User: How can a nanobody grip a site where oily side chains on a helix and nearby strands lie among charges and exposed backbone groups? The target is small nuclear ribonucleoprotein E.

Target sequence: MSGRSQRVMVQPINIIFKHLQSKSKVQIWLYDNVSTRMEGVIIGFDEFMNVVLDSAVEVGIKGEPSRVELGRILLKGDNITLIQPVSA

Starting nanobody: EVQLVESGGGVVQPGGSLRLSCAASGFTIGDRFMYWYRQAAGIERELIATILTSGETKYVDSVKGRFTISRDNSENTMYLQMNSLRAEDTGLYYCARLSGSYDNPFYWGQGTLVTVSS

In silico complex, binder last:
């Protein structure tokens, strides 16, 4: 119900599926925390754009650099602003 | 209680066909994105196909044109029709959906084994 009432920048399903198929490492930007980003490999998503991220790492981008390994996490679709590939 | 039960696996020659079933209970299968994954020995589970709530389907390149995912909402069951099977299709096949839970982010079945061998 709540997912149908929102109007946000929705990542195209085709792009998410492409990341999932290629097992590419992505960086995910968050609405509620602009000081960190999540990196990892997408292994699933649902109709609410919730995303399961494997080998997830929380990366600090403000102030002192930091990386915190989180393992497998769920990111709620409402909190995702951008998903982009991680280039080498 | 959400439960997924796969069936229909077996032994088949290269070029053959199999039809897998995923019986769902505890939710309405047409209300969720549903997935087929497979796992070959020594490899992590990999996505092979999805069917969206709209009925739109998507496939990874290695199975596109050979596999067809479908569902029957009246039977609360999803299917995977596999044609032109190859040795590399051998593996344990799982249906899945996301749980929405942080602790266990997927619901999986027990899997059904597909063996493609001459």
């Amino acid at each position: 119900m709540s997912g149908r009432s929102q109007r946000v920048m929705v990542q195209p399903i085709n792009i998410i599926f492409k990341h999932l198929q290629s097992k590419s490492k992505v960086q995910i930007w968050l609405y509620d925390n602009v000081s960190t980003r999540m990196e990892g490999v997408i292994i699933g998503f649902d109709e609410f754009m919730n995303v399961v991220l494997d080998s997830a790492v929380e990366v600090g981008i403000k102030g002192e650099p930091s990386r915190v390994e989180l393992g497998r996490i769920l990111l709620k679709g409402d909190n995702i602003t951008l998903i982009q590939p991680v280039s080498a | 209680e959400v439960q997924l039960v796969e069936s229909g696996g077996g032994v088949v020659q290269p070029g053959g066909s199999l039809r897998l079933s995923c019986a769902a209970s505890g939710f309405t299968i047409g209300d969720r994105f549903m997935y087929w994954y497979r796992q070959a020995a020594g490899i992590e589970r990999e996505l092979i196909a999805t069917i969206l709530t709209s009925g739109e389907t998507k496939y990874v390149d290695s199975v596109k044109g050979r596999f067809t995912i479908s569902r029957d909402n009246s039977e609360n069951t999803m299917y995977l029709q596999m044609n032109s099977l190859r040795a590399e299709d051998t593996g344990l096949y799982y249906c899945a959906r996301l749980s929405g839970s942080y602790d266990n982010p997927f619901y999986w079945g027990q899997g059904t084994l597909v063996t493609v061998s001459s």

Model: It has to cover the oily surface while accommodating those polar groups. All structures and binding outcomes here are computed rather than measured. Numbering is sequential along each chain, with no antibody scheme.

Initially, the binder's CDR1 loop meets the target's Phe45, Asp46 and Glu47, CDR2 and the framework face the helix around Phe17, and CDR3 covers the strands near Val52 and Leu74. Each variant makes substitutions in the template, meaning the best binder so far.

User: What's the verdict on Phe33 to His with Lys58 to His?

Model: Unfavourable, with weaker predicted binding. Both positions lose contact with the target's Ile13, and their hydrogen bonds to its Glu47 and Asn14 disappear. The binder's Arg32 also loses its salt bridge to the target's Asp46. Either substitution could be responsible.

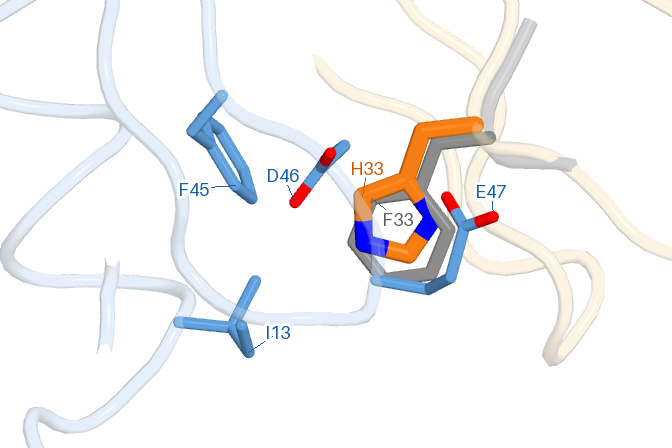
Phe33 to His beside the target's Ile13, Phe45, Asp46 and Glu47, with the old side chain gray, the new one orange and target residues blue. These views use one predicted model apiece and draw its polar contacts as dashes; the discussion ignores those that don't recur across predictions.

User: Does the variant with Phe33 to Trp and Tyr102 to Phe hold on as well as before?

Model: Yes, about as well in the model, so the template stays. Trp33 keeps all of phenylalanine's contacts. Phe102 trades packing against the target's Leu74 and Lys76 for contact with Ile73 and a backbone-to-backbone hydrogen bond with Leu74, suggesting that tyrosine's hydroxyl is dispensable.

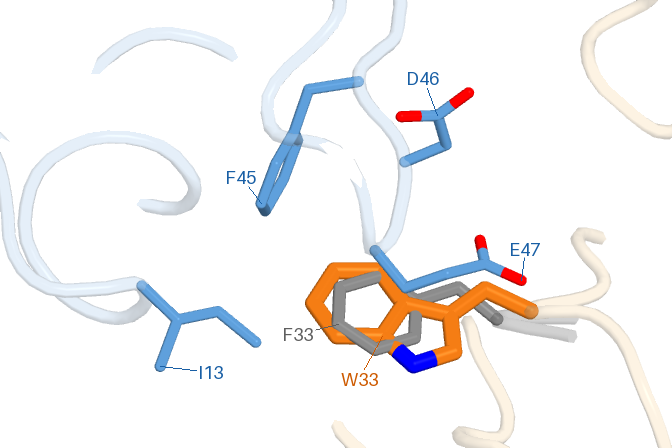
Phe33 to Trp beside the target's Ile13, Phe45, Asp46 and Glu47.

User: What do Phe33 to Ile and Tyr102 to Met do to affinity?

Model: Nothing meaningful; predicted affinity holds steady and the template is unchanged. Ile33 loses the target's Ile13 but still rests against Phe45, Asp46 and Glu47, keeping its backbone hydrogen bond. Met102 retains the target's Leu74 but not Lys76. Apparently neither position requires an aromatic ring.

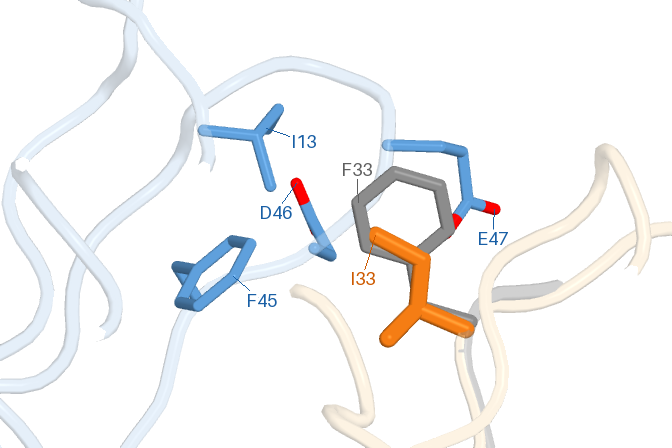
Phe33 to Ile beside the target's Ile13, Phe45, Asp46 and Glu47.

User: True or false: with Phe33 to Gly and Pro105 to Arg, the binder falls short of the template.

Model: True, it is predicted to bind far less well, and no reliable pose emerges. Glycine removes the side chain covering the target's Ile13 and Phe45, while arginine may bring like charges together at the target's Arg72. Both explanations are tentative.

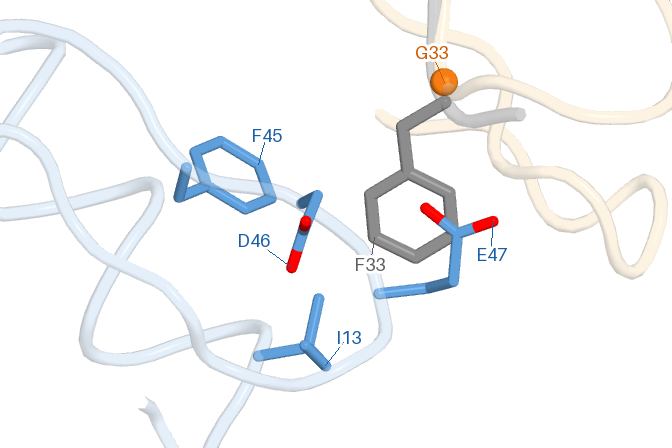
Phe33 to Gly with the target's Ile13, Phe45, Asp46 and Glu47.

User: Do Phe33 to His and Leu52 to Ile impair binding?

Model: Yes, predicted binding is severely impaired. His33 again loses the target's Ile13 and the hydrogen bond to Glu47. Ile52 gains the target's Phe17, but the binder's Leu47, Lys58 and Asp61 each lose a helix contact. Two setbacks suggest that polar histidine suits position 33 poorly, though neither isolates it.

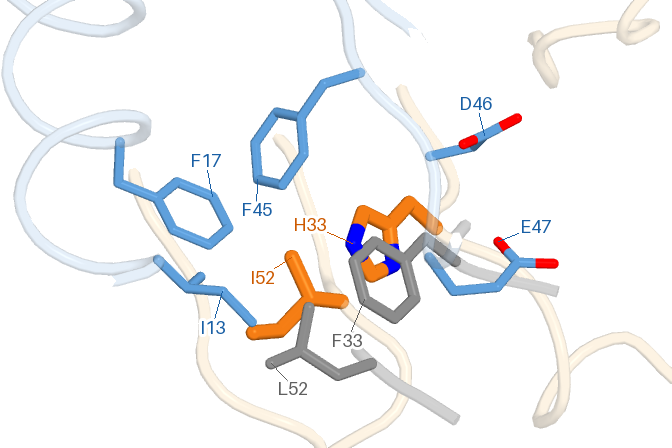
Phe33 to His and Leu52 to Ile near the target's Ile13, Phe17, Phe45 and Glu47.

User: What's the verdict on Tyr35 to Arg with Tyr102 to Val?

Model: Unfavourable: computed binding weakens. Arg35 preserves the hydrogen bond to the backbone of the target's Phe45 and adds packing there, while Val102 keeps the target's Leu74 and loses Lys76. Partly burying a charge may cost more than the packing returns, or the smaller valine may be responsible.

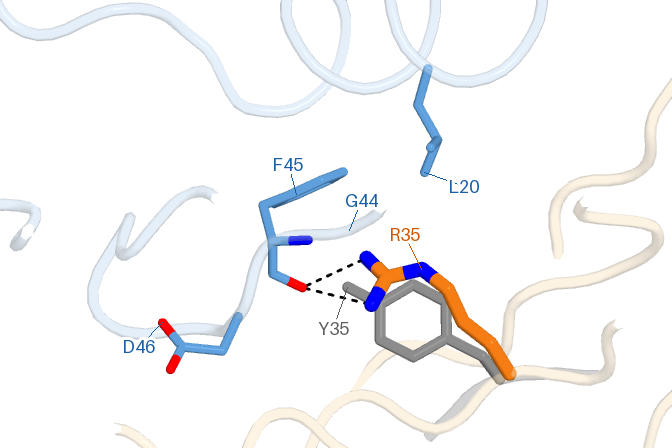
Tyr35 to Arg beside the target's Leu20, Gly44, Phe45 and Asp46.

User: With Leu98 to Ile and Tyr102 to Asn, does the binder hold on as well?

Model: Yes, and it is predicted to hold better, so this becomes the template. Ile98 touches the same target residues as leucine: Gly44, Phe45, Asp46 and Val52. Asn102 exchanges tyrosine's packing for contact with the target's Ile73 and a hydrogen bond to the Leu74 backbone. A small amide plausibly suits exposed strand backbone, although isoleucine's shape may also help.

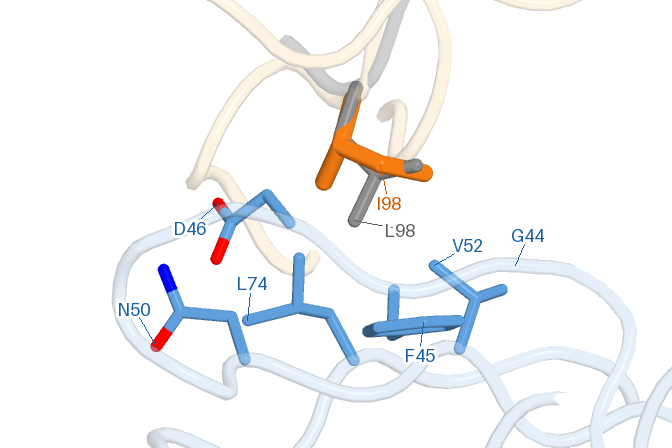
Leu98 to Ile beside the target's Gly44, Phe45, Asp46 and Val52.

User: What do Leu52 to Gln and Phe106 to Trp do to affinity?

Model: They lower predicted affinity. Gln52 contacts the target's Ile13, which leucine only grazes in this template. Trp106 keeps the target's Ile43 but exchanges Val52 for Gly44. The larger ring may fit less snugly, and glutamine's amide may be a poor partner for an oily surface.

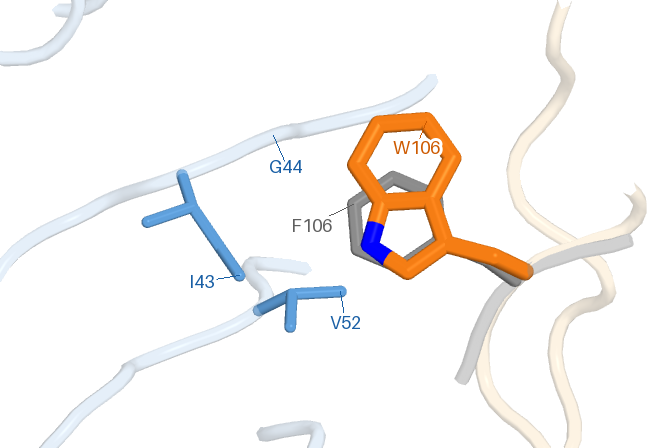
Phe106 to Trp beside the target's Ile43, Gly44 and Val52.

User: True or false: Ile98 to Leu with Asn102 to Asp weakens binding.

Model: True, modelled binding is weaker. The restored Leu98 reaches the same target residues, but Asp102 loses the target's Ile73 and the hydrogen bond to the Leu74 backbone. Unlike asparagine, charged aspartate has no side-chain hydrogen bond donor, which could explain the loss, though leucine may contribute.

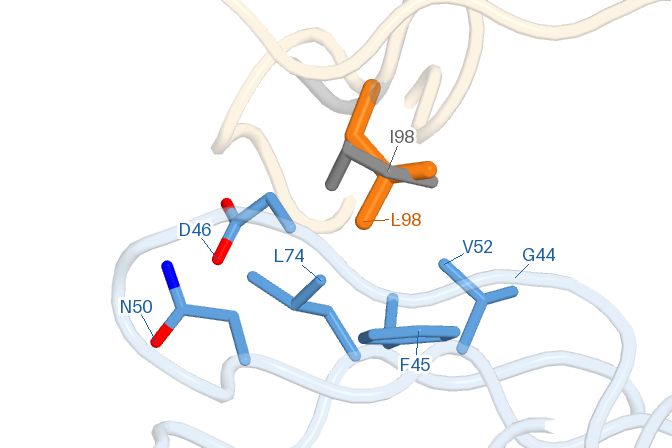
Ile98 to Leu beside the target's Gly44, Phe45, Asp46 and Val52.

User: Do Phe33 to Lys and Ser101 to Leu impair binding?

Model: Yes, greatly, according to the prediction, which cannot place the binder with confidence. In the template, Ser101 only brushes the target's Leu74, whereas Phe33 lies against its Phe45, Asp46 and Glu47. Lysine may be unable to replace that packing despite the nearby acids, but leucine's share is unknown.

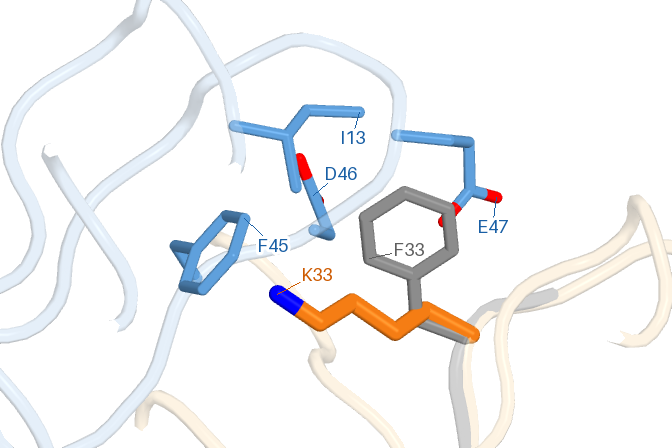
Phe33 to Lys, laid onto the template's pose, near the target's Ile13, Phe45, Asp46 and Glu47.

User: What's the verdict on Phe33 to Ile with Thr50 to Leu?

Model: Neutral. Predicted binding is essentially unchanged, and neither is carried forward. Ile33 preserves the template's contacts at that position, and Leu50 reaches the target's Phe45 as well as Phe17. The binder's Arg32 loses its salt bridge to the target's Asp46, perhaps offsetting the added packing.

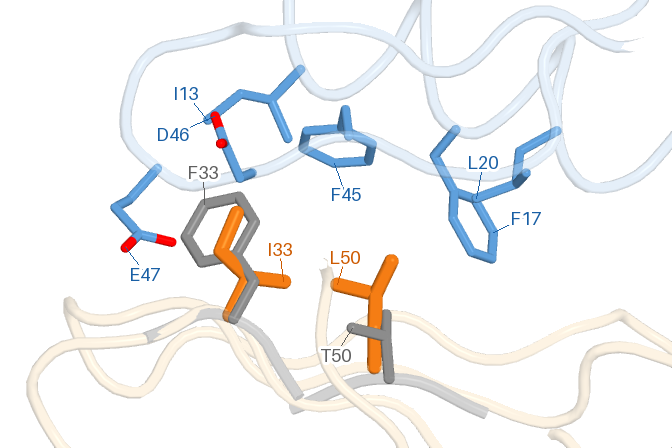
Phe33 to Ile and Thr50 to Leu near the target's Phe17, Phe45, Asp46 and Glu47.

User: Does the variant with Gly100 to Leu and Asn102 to Val hold on as well?

Model: No, it is expected to hold less well. The hydrogen bond from Gly100's backbone to the target's Lys76 disappears, as does that from Asn102 to the target's Leu74 backbone. Both replacements merely skim the surface, so they seem to offer little packing in return.

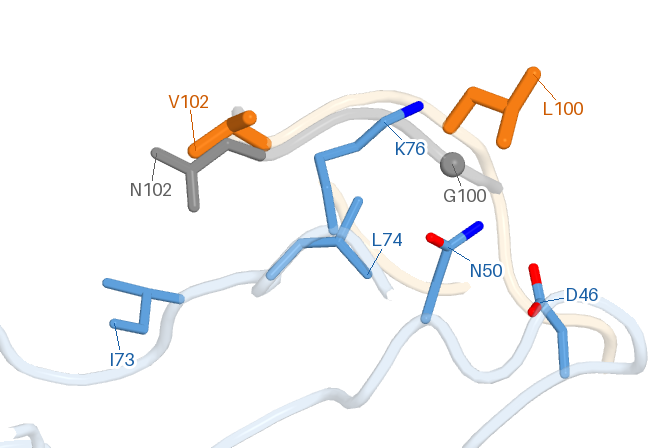
Gly100 to Leu and Asn102 to Val near the target's Asn50, Ile73, Leu74 and Lys76.

User: What do Arg32 to His and Phe33 to Lys do to affinity?

Model: They sharply lower predicted affinity, leaving no dependable pose. The variant removes both the arginine that pairs with the target's Asp46 and Glu47 and the ring that lies against them. Lys33 again accompanies a large loss, which casts suspicion on it without isolating it.

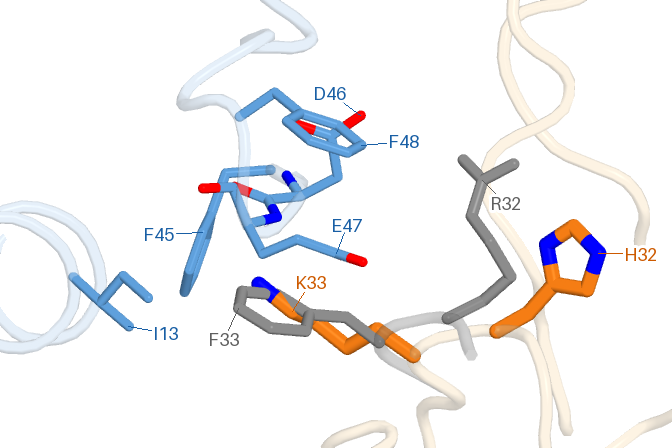
Arg32 to His and Phe33 to Lys with the target's Phe45, Asp46, Glu47 and Phe48.

User: True or false: with Arg32 to Tyr and Tyr35 to Ile, the binder no longer binds as well as the template.

Model: False; it is predicted to bind better, and becomes the template. Tyr32 rests against the target's Glu47 without arginine's salt bridges, and Ile35 gives up the hydrogen bond to the target's Phe45 backbone. Elsewhere, the binder's Lys58 and Asp61 gain packing on the target's Ile13 and Gln21, while its Thr50 loses the target's Phe17. These contacts do not readily explain the improvement.

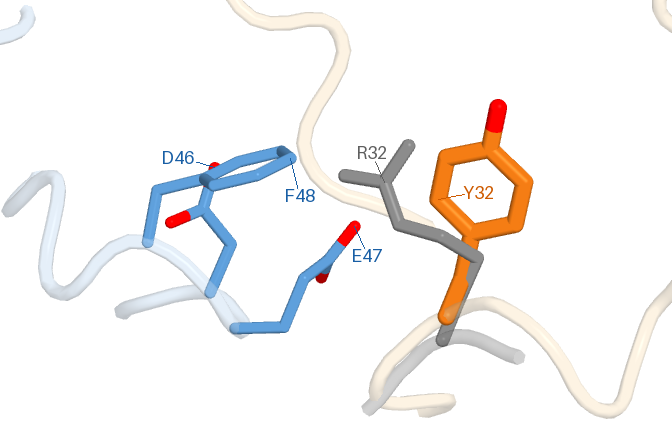
Arg32 to Tyr beside the target's Asp46, Glu47 and Phe48.

User: Do Tyr32 to Ser and Pro105 to Asp impair binding?

Model: Yes, computed binding is much weaker, and the pose is uncertain. In the template, Tyr32 covers the target's Glu47, and Pro105 meets its Val52, Arg72 and Leu74. Serine may be too small, and aspartate may suit the oily neighbours poorly despite the nearby arginine.

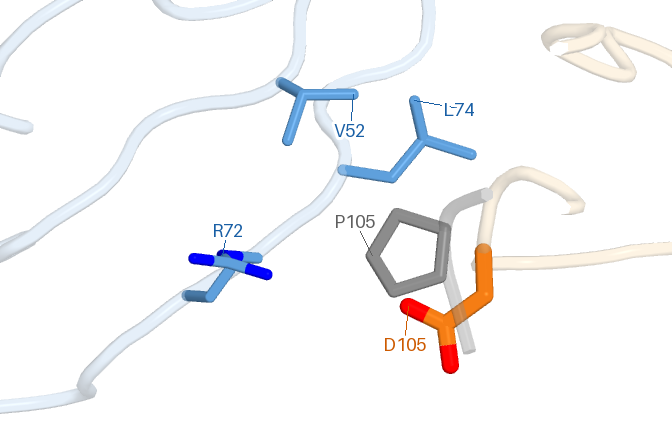
Pro105 to Asp with the target's Val52, Arg72 and Leu74.

User: What's the verdict on Gly100 to Leu with Ser101 to Lys?

Model: Strongly unfavourable, with far weaker predicted binding and no trustworthy pose. Both original residues only graze the target, around Leu74, so lost packing explains little. The loop may need glycine's flexibility, or lysine may be repelled by the target's Lys76.

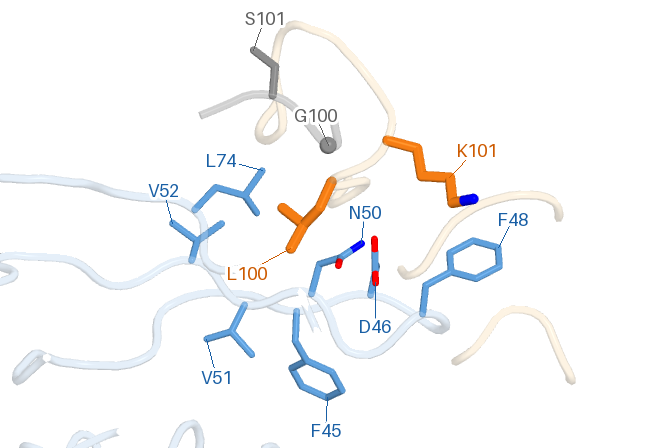
Gly100 to Leu and Ser101 to Lys with the target's Asp46, Asn50, Val52 and Leu74.

User: With Asp31 to Lys and Pro105 to Leu, does the binder hold on as well?

Model: Yes, and even better in the model, so both are kept. Leu105 retains the target's Arg72 and Leu74 and trades Val52 for Ile73, while the binder's Asn102 gains packing against that same Leu74. Lys31, like aspartate, hardly touches the target's Glu47, but its charge may suit that acidic patch. Either substitution could supply the gain.

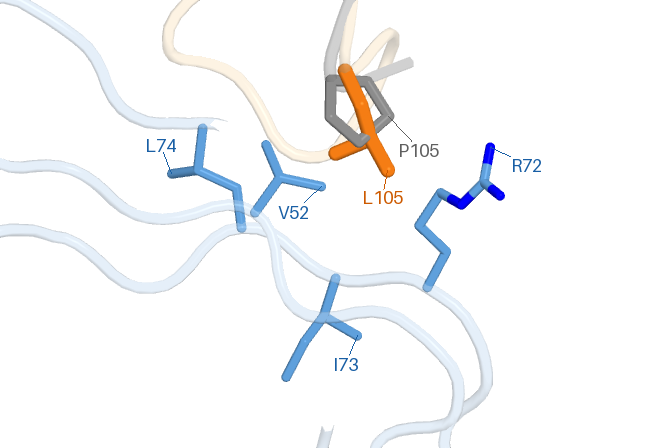
Pro105 to Leu beside the target's Val52, Arg72, Ile73 and Leu74.

User: Which design is best overall?

Model: That last variant, whose predicted binding is far better than the starting nanobody's, with a confidently modelled interface. It carries Asp31 to Lys, Arg32 to Tyr, Tyr35 to Ile, Leu98 to Ile, Tyr102 to Asn and Pro105 to Leu.

Final sequence: EVQLVESGGGVVQPGGSLRLSCAASGFTIGKYFMIWYRQAAGIERELIATILTSGETKYVDSVKGRFTISRDNSENTMYLQMNSLRAEDTGLYYCARISGSNDNLFYWGQGTLVTVSS

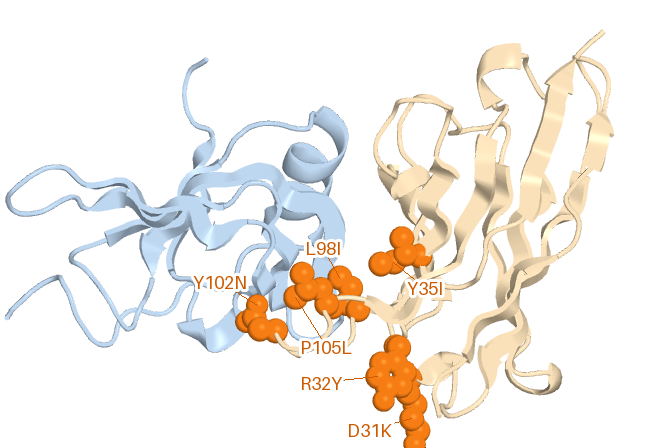
The final complex, with the target pale blue, the binder pale orange and side chains that differ from the start as orange spheres.

User: What does this target want from a binder?

Model: The predictions favour hydrophobic packing supported by hydrogen bonds involving backbone. At the centre, they favour a sizeable nonpolar residue at binder position 33 (Phe, with Trp or Ile tolerated) and Ile98, both against the target's Phe45 and Asp46. Salt bridges there appear dispensable when the binder has Tyr32 and Ile35.

Along the strands, they favour Gly100, Asn102 bonding to the target's Leu74 backbone, and nonpolar Leu105 and Phe106. The binder's Leu47, Leu52, Lys58, Val60 and Asp61 cover the helix, while its untested Tyr37 and Glu46 engage the target's Ile43 backbone and Lys23.

They disfavour binder variants with His, Gly or Lys at 33, Leu at 100, Val or Asp at 102, or a charge at 105. Because every variant pairs two substitutions, each single-position preference remains an inference.